# Substitutions in a minibinder against HybG

The binder covered a largely hydrophobic surface of the bacterial hydrogenase maturation factor HybG, spanning the N-terminus, several strands and their connecting loops, and part of a helix near the C-terminus. The 93-residue minibinder met this surface with its first and third helices.

Target sequence: MCIGVPGQVVSVGESAHHLAQVDVCGVRRDVNIMLVCESEPAALPGQWVLVHVGFAMSVIDEEEALATLEALRELDMDFTEPQR

Starting binder sequence: GEEEARLFIAWYKDFSRRFDRLAEEYAKKDLSEEEFMDAVRDAVEETAEEQENPEFLRKFGRAHFEINSELFLLNYRIMKKMKKLEKEAAANQ

Co-folded model of the target and the binder:
């Protein structure tokens, strides 16, 4: 079973690095976008992705992302960590 | 470039499969986060050894582990909660 965590793309770095800054549960992290960047990486900011093992697996719509986040909240998970 | 991207994608496909297996197996046994993360660290190395350019992918995998360790733990915690709820639901039948 593959568990992806939704994140919203904030910005896309240099295309040669295949990294994007993604907001995952309130924490901004570098996420590899190789699997989703083949068409239009410049269009990714603002969109939602499923993140698994440090990769964006797919682009998802906002309704799907918010439903997934709600399901995670029902597990009583603390999604926010202080930045260190 | 393109060759590096191909290597990363091949690594990702194998590693993600191993990660998912580990998370499920360890969650069913309710093993500690430290035990799980040790197993993931080993999986990062083992996956690199099966690929075309293992020395390059070893360095990539180690860096990837350091960058993403908190996300790996988040995934494990989610899997543990899901497995616990599944057991409780089955026991309540």
């Amino acid at each position: 079973m593959c568990i992806g965590v939704p994140g919203q793309v904030v910005s896309v770095g240099e295309s040669a690095h295949h990294l994007a800054q993604v907001d995952v549960c309130g924490v901004r992290r570098d996420v590899n976008i190789m699997l989703v960047c083949e068409s239009e990486p410049a269009a990714l900011p603002g969109q939602w992705v499923l993140v698994h093992v440090g990769f964006a697996m797919s682009v998802i719509d906002e309704e799907e992302a918010l439903a997934t986040l709600e399901a995670l909240r029902e597990l009583d998970m603390d999604f926010t960590e202080p930045q260190r | 470039g393109e060759e590096e991207a191909r290597l990363f994608i091949a690594w990702y496909k194998d590693f993600s499969r191993r990660f998912d297996r580990l998370a499920e197996e360890y969650a069913k046994k309710d093993l500690s986060e430290e035990e799980f993360m040790d197993a993931v660290r080993d999986a990062v190395e083992e996956t690199a050894e099966e690929q075309e350019n293992p020395e390059f992918l070893r360095k990539f995998g180690r860096a990837h582990f350091e960058i993403n360790s908190e996300l790996f733990l988040l995934n494990y915690r989610i899997m543990k909660k899901m497995k616990k709820l599944e057991k409780e639901a089955a026991a309540n039948q």

All structures and outcomes here were computed from a structural model, and none was verified by measurement. Substitutions always refer to the binder, and each candidate was made from, and compared with, the best design so far.

## 1. F8->I

F8, in helix 1, rested against target M34. The F8->I mutant was classified, by prediction, as strongly affinity-enhancing and was carried forward.

I8 kept the M34 contact and also reached target F55, as did binder F60, although binder K81 lost its hydrogen bond to the target L75 backbone. The smaller, branched side chain probably let this hydrophobic cluster fit together better than a ring did.

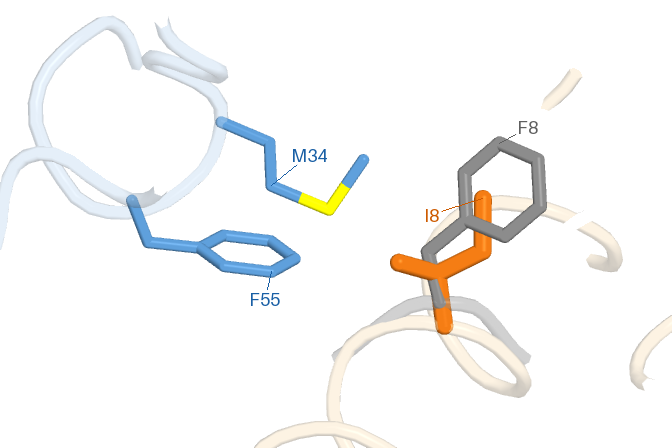
F8->I, with the old side chain in gray, the new one in orange, and target M34 and F55 in blue. Throughout, dashed lines are the polar contacts of just the one model drawn; some don't hold up in repeat predictions, and the text doesn't count them.

## 2. L71->A/K81->M

In helix 3, L71 lay against target V24 and R29, and K81 against target L75. For this variant, predicted binding deteriorated sharply, and it was set aside.

A71 only grazed R29, and M81 made marginal contact with target L75 and M77. Shortening the leucine probably left a gap over V24, though either substitution could have contributed.

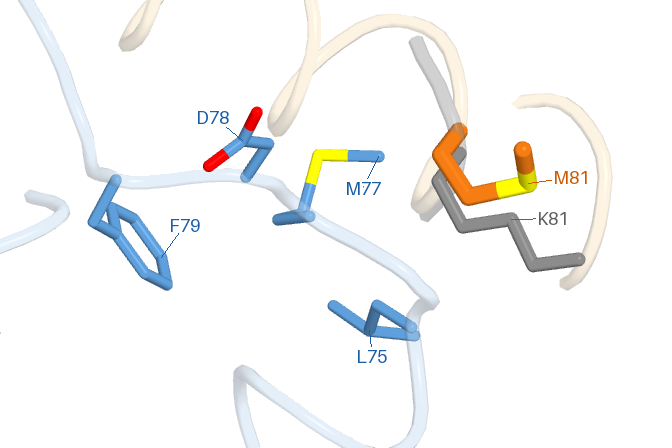
K81->M beside target L75, M77, D78 and F79.

## 3. N75->E/L85->R

Both helix 3 residues were loosely engaged, N75 with target I3, V5 and H52, and L85 with target L75. The variant was predicted to bind better, and both substitutions were kept.

E75 settled against target H52 and hydrogen-bonded to it and to the V53 backbone, while R85 made fuller contact with L75. The longer side chains plausibly bridged gaps, but their contributions could not be separated.

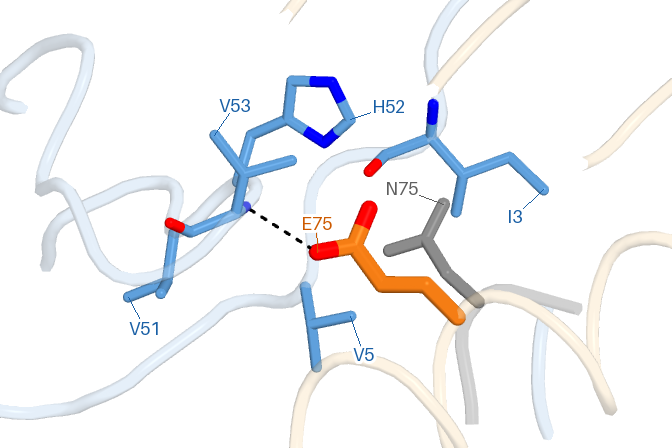
N75->E among target I3, V5, V51, H52 and V53.

## 4. E70->S

E70, in helix 3, formed a salt bridge with target R29. The prediction classed E70->S as strongly affinity-reducing, so glutamate stayed.

S70 had no lasting contact with the target, and the binder shifted. Binder I9, L74 and M79 lost their contacts with target M34, V5 and I3, respectively. Such widespread losses suggested that the charge pair helped position the whole binder.

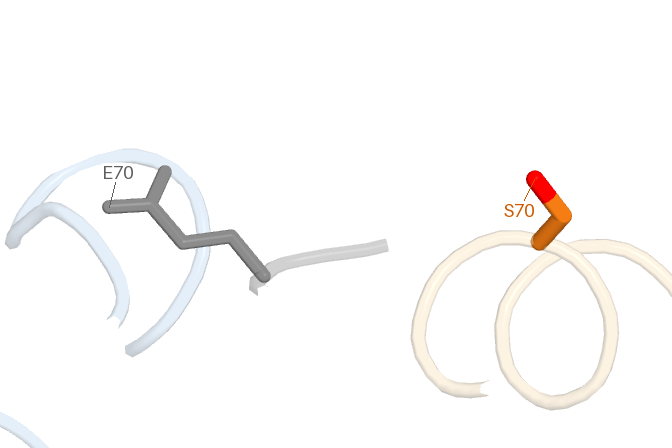
E70->S, with the old binder overlaid on the new pose and no target residue near enough to draw.

## 5. H64->S

H64, in helix 3, hydrogen-bonded to the target V53 backbone and leaned on G54 and F55. For the H64->S variant, modelled binding weakened, and histidine was retained.

Serine held none of these contacts, probably because it was too short. Binder L71 gained contact with V53 and binder R85 bonded to the target E74 backbone, apparently without making up the loss.

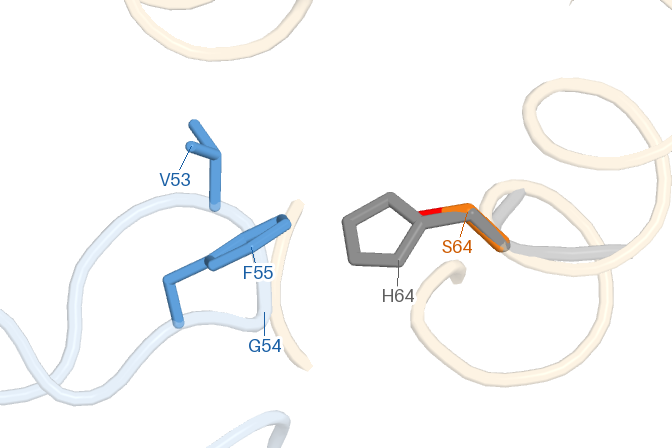
H64->S next to target V53, G54 and F55.

## 6. F19->L/D20->K

In helix 1, F19 covered target H52 and V53, and D20 hydrogen-bonded to H52. The variant was expected to bind far worse and was dropped.

The binder could not be placed reliably, so there were no new contacts to interpret. Losing the ring while reversing the neighboring charge may have disrupted the fit around H52.

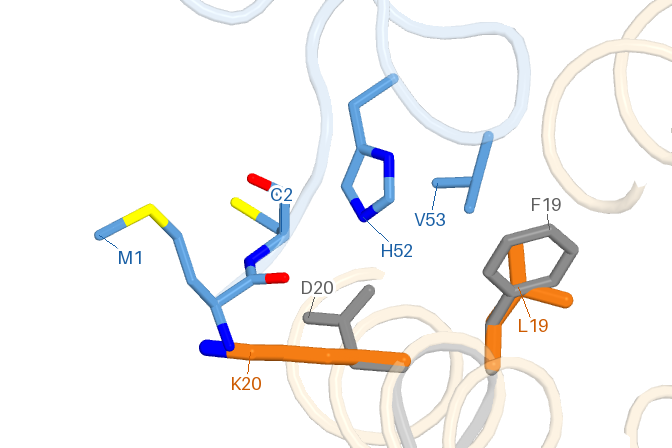
F19->L/D20->K overlaid on the earlier design's pose, with target M1, C2, H52 and V53.

## 7. N68->S/E70->L

N68, in helix 3, touched target G54, while E70 paired with target R29. This mutant's predicted classification was strongly affinity-reducing, and it was not kept.

No dependable binding arrangement emerged. Leucine cannot form a salt bridge, and removing E70 alone had already been costly, so that substitution was the likelier cause.

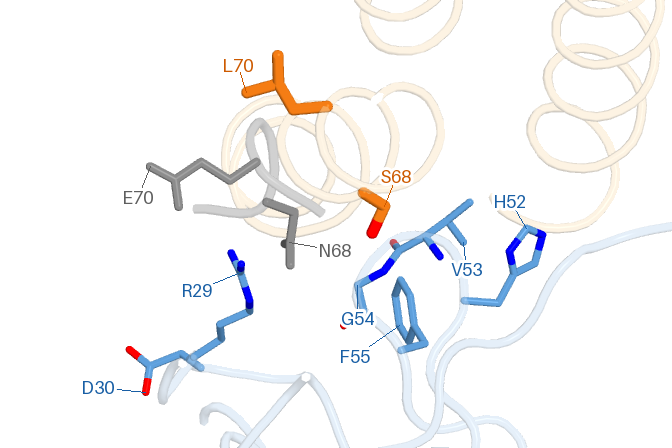
N68->S/E70->L placed on the earlier design's pose, near target R29, D30, V53 and G54.

## 8. E75->Y

E75 sat against target H52, hydrogen-bonding to it and to the V53 backbone. For the E75->Y variant, computed binding deteriorated greatly, so E75 remained.

Y75 contacted target I3 and H52 and bonded to the I3 backbone, but the glutamate's hydrogen bonds were gone, and binder I78 lost touch with I3. The bulky ring probably crowded its neighbor while replacing better-matched polar interactions.

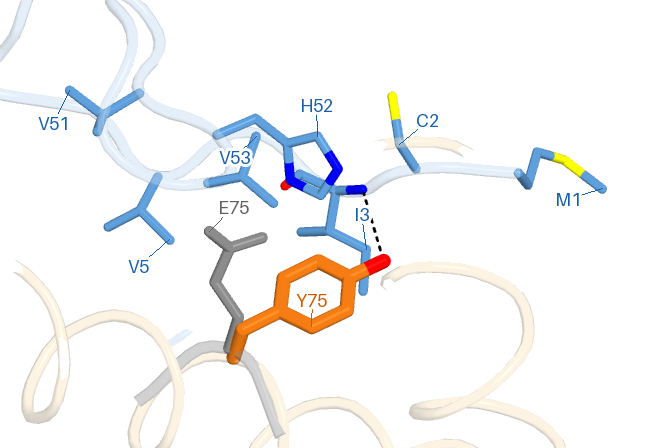
E75->Y surrounded by target residues including I3, V5, H52 and V53.

## 9. Q51->N/H64->N

Binder Q51 lay in a loop with no persistent target contact, whereas H64 engaged target V53, G54 and F55. The variant was predicted to bind worse and was discarded.

N51 likewise stayed off the target. N64 preserved the hydrogen bond to the V53 backbone but lost the contacts with G54 and F55. This suggested that the histidine ring mattered beyond its hydrogen bond, although an effect of the loop substitution could not be excluded.

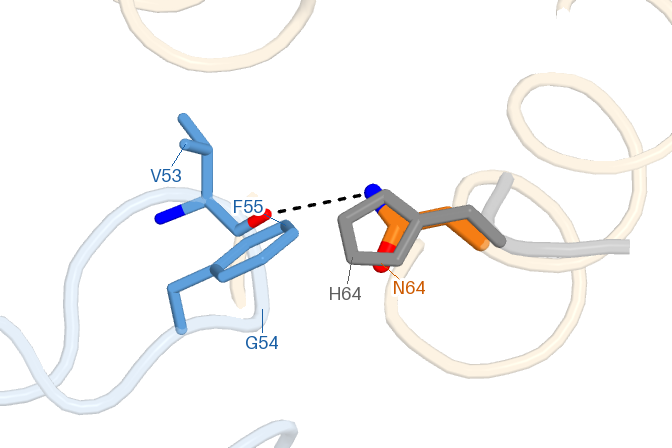
H64->N facing target V53, G54 and F55.

## 10. H64->Y/R85->K

H64 met the target from V53 to F55, and R85 lay along target L75. The mutant was predicted to be strongly affinity-reducing, and neither substitution was adopted.

Y64 kept the V53 backbone bond and the F55 contact but lost G54. K85 exchanged L75 for a hydrogen bond to the target E74 backbone. Despite gains elsewhere, binder F15, F60 and N68 parted from target V53, F55 and G54, respectively. Tyrosine may have been too large here, though its effect was not isolated.

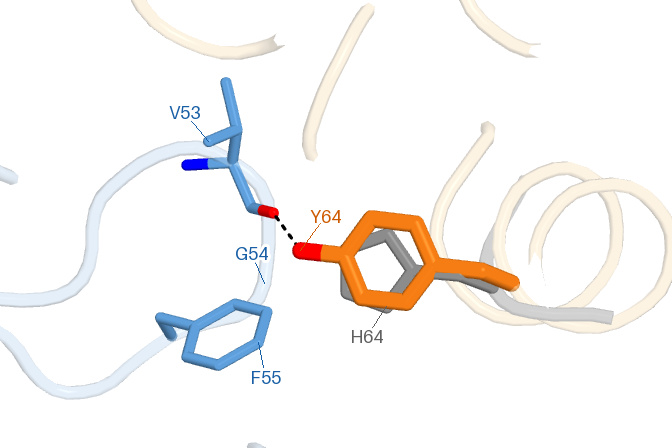
H64->Y alongside target V53, G54 and F55.

## 11. I78->D/K81->N

In helix 3, I78 nestled among target I3, L72 and M77, and K81 lay across target L75 and M77. For this variant, predicted binding fell steeply, and the best design so far stood.

The model found no trustworthy placement for the binder. Burying aspartate's charge in a hydrophobic patch would probably be costly, and asparagine lacks lysine's long aliphatic stem.

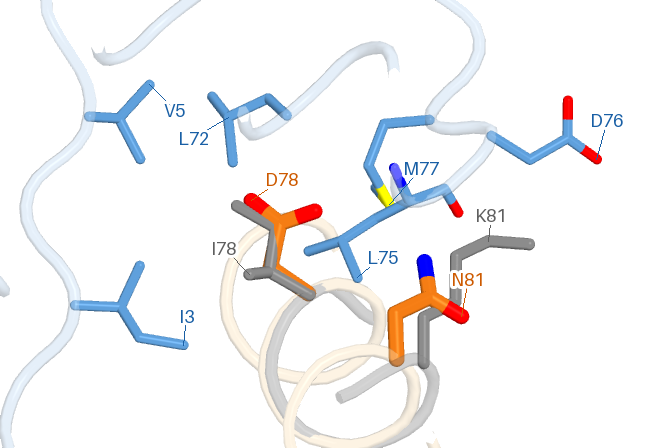
I78->D/K81->N superimposed on the earlier design's pose, with target I3, L72, L75 and M77.

## 12. I67->R

I67, in helix 3, only brushed target D30. The I67->R variant was predicted to bind about equally well and was not carried forward.

R67 skimmed target L19 and D30 without forming a salt bridge. Binder R85 gained a bond to the target E74 backbone, while binder M82 lost target I3. Position 67 seemed peripheral enough to tolerate a charge.

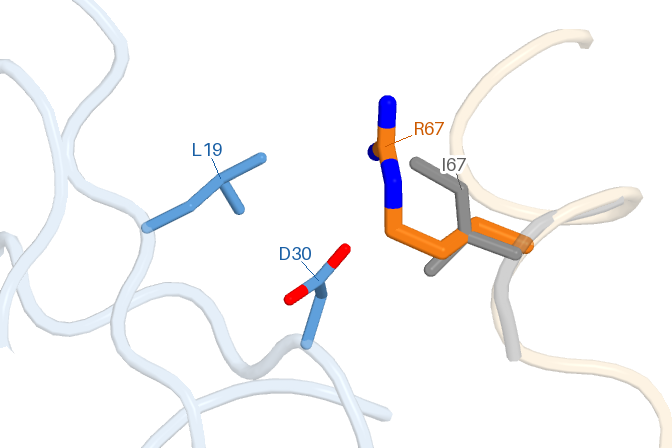
I67->R near target L19 and D30.

## 13. I9->L/L71->N

I9, in helix 1, pressed against target M34 and L35, and L71 against target V24 and R29. The computed classification was affinity-reducing, so both original residues stayed.

L9 made only faint contact with M34 and L35. N71 hydrogen-bonded to R29 and remained against it, but lost V24. The new bond apparently could not offset looser hydrophobic contact at one or both sites.

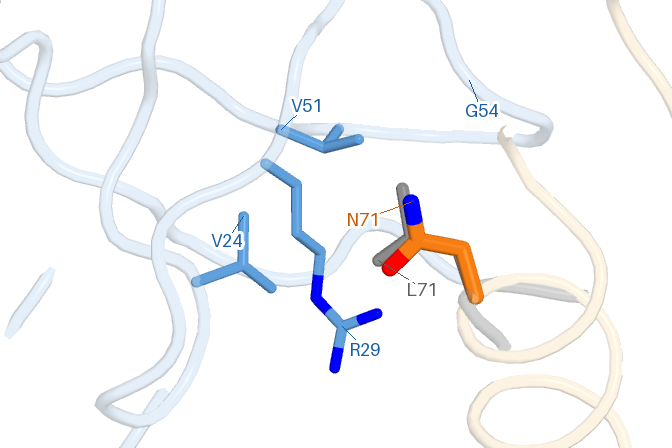
L71->N with target V24, R29, V51 and G54.

## 14. I67->E

I67 was again the residue replaced, its only contact a light one with target D30. For the I67->E variant, predicted binding persisted essentially unchanged, and isoleucine stayed.

E67 found no stable partner. Binder K81 gained target F79, while both it and binder I78 lost target M77. With either charge tolerated, position 67 probably contributed little.

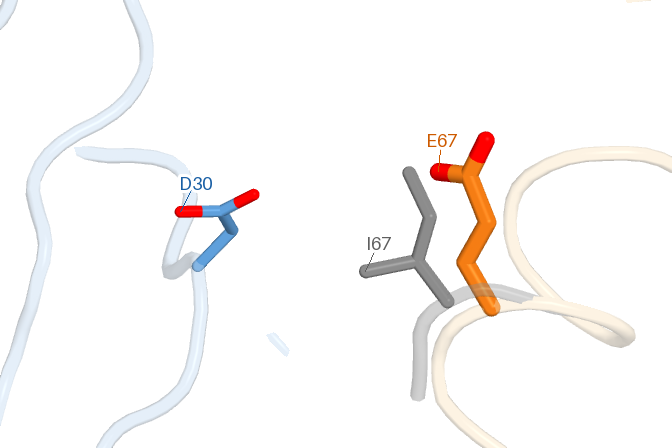
I67->E beside target D30.

## 15. F19->N

The ring of F19 lay over target H52 and V53. The F19->N variant was expected to bind worse, so phenylalanine was retained.

N19 still touched V53 but no longer reached H52, and binder R85 picked up a bond to the target E74 backbone. A small polar amide probably could not replace the ring's broad contact surface.

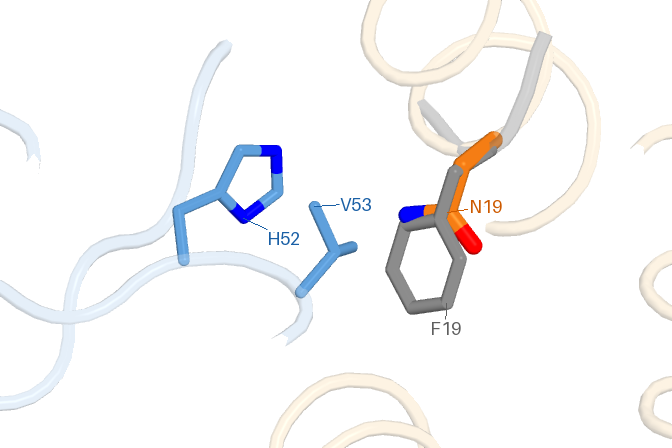
F19->N next to target H52 and V53.

## 16. I8->Y/R85->I

I8 contacted target M34 and F55, and R85 rested on target L75. This candidate was classified as strongly affinity-reducing in the prediction and was set aside.

Y8 kept only M34, binder F60 lost F55, and I85 scarcely reached L75. The pattern at position 8 resembled that of the original phenylalanine, consistent with a ring fitting poorly there, though R85->I may have shared the cost.

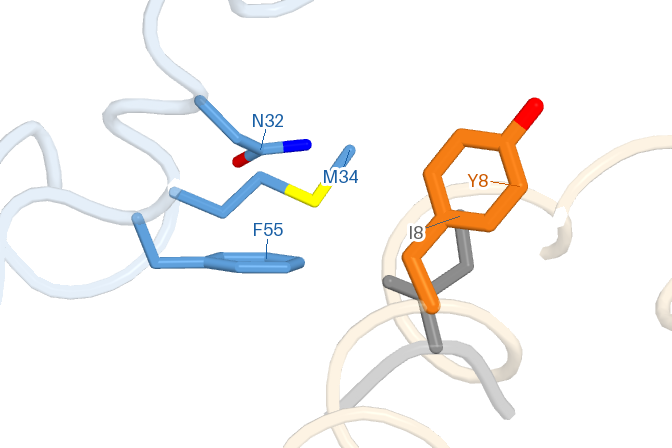
I8->Y near target N32, M34 and F55.

## 17. W11->F/N68->S

W11, in helix 1, touched target F55, and N68 touched target G54. For this variant, predicted binding improved, and both substitutions were kept.

F11 had no consistent target contact, and S68 only grazed G54. Elsewhere, binder A5 gained contact with target M34, and binder I67 with target D30. The local contacts did not explain the improvement, but one or both smaller side chains may have let the helices settle closer.

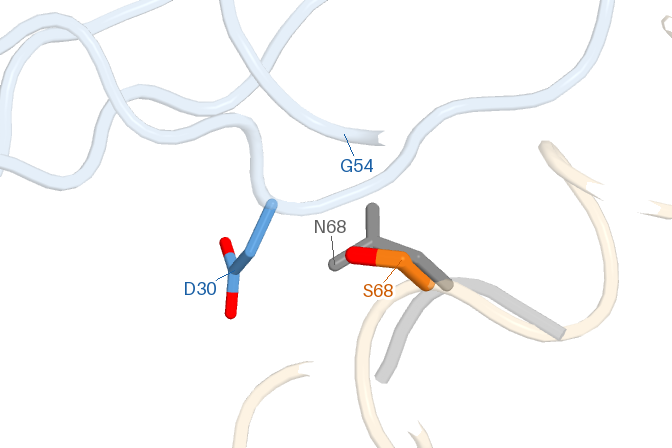
N68->S with target D30 and G54.

## The resulting design

The best design overall carried F8->I/W11->F/N68->S/N75->E/L85->R. It was predicted to bind far better than the start, with a confidently modelled interface.

Final binder sequence: GEEEARLIIAFYKDFSRRFDRLAEEYAKKDLSEEEFMDAVRDAVEETAEEQENPEFLRKFGRAHFEISSELFLLEYRIMKKMKKREKEAAANQ

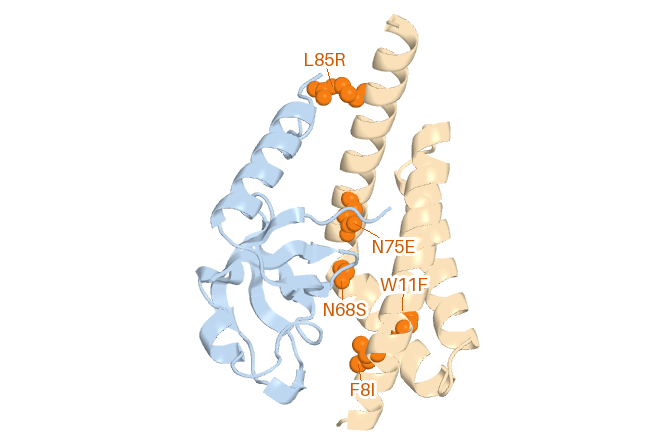
The whole final complex, with the target in pale blue, the binder in pale orange, and side chains that differ from the start as orange spheres.

## What HybG wants from a binder

In helix 1, the predictions favored branched hydrophobic residues, I8 and I9, at the patch formed by target M34, L35 and F55. Binder Y12, F15 and F19 surrounded target V53 with aromatic rings, and F19 also covered target H52.

The favored polar residues had specific partners: binder D20 and E75 bonded to target H52, binder H64 and E75 to the target V53 backbone, and binder E70 to target R29. Helix 3 also supplied nonpolar contact, with L71 on target V24, I78 among target I3, L72 and M77, and the long side chains of K81 and R85 along target L75. Binder position 67 tolerated either charge, and smaller residues at 11 and 68 were favored as a pair.

The predictions argued against removing the acid at binder position 70, replacing H64, shrinking F19 or placing tyrosine at 75, and they preferred isoleucine to a ring at 8. On the less direct evidence of paired substitutions, they also disfavored a positive charge at 20 and short or polar side chains at 71 and 78.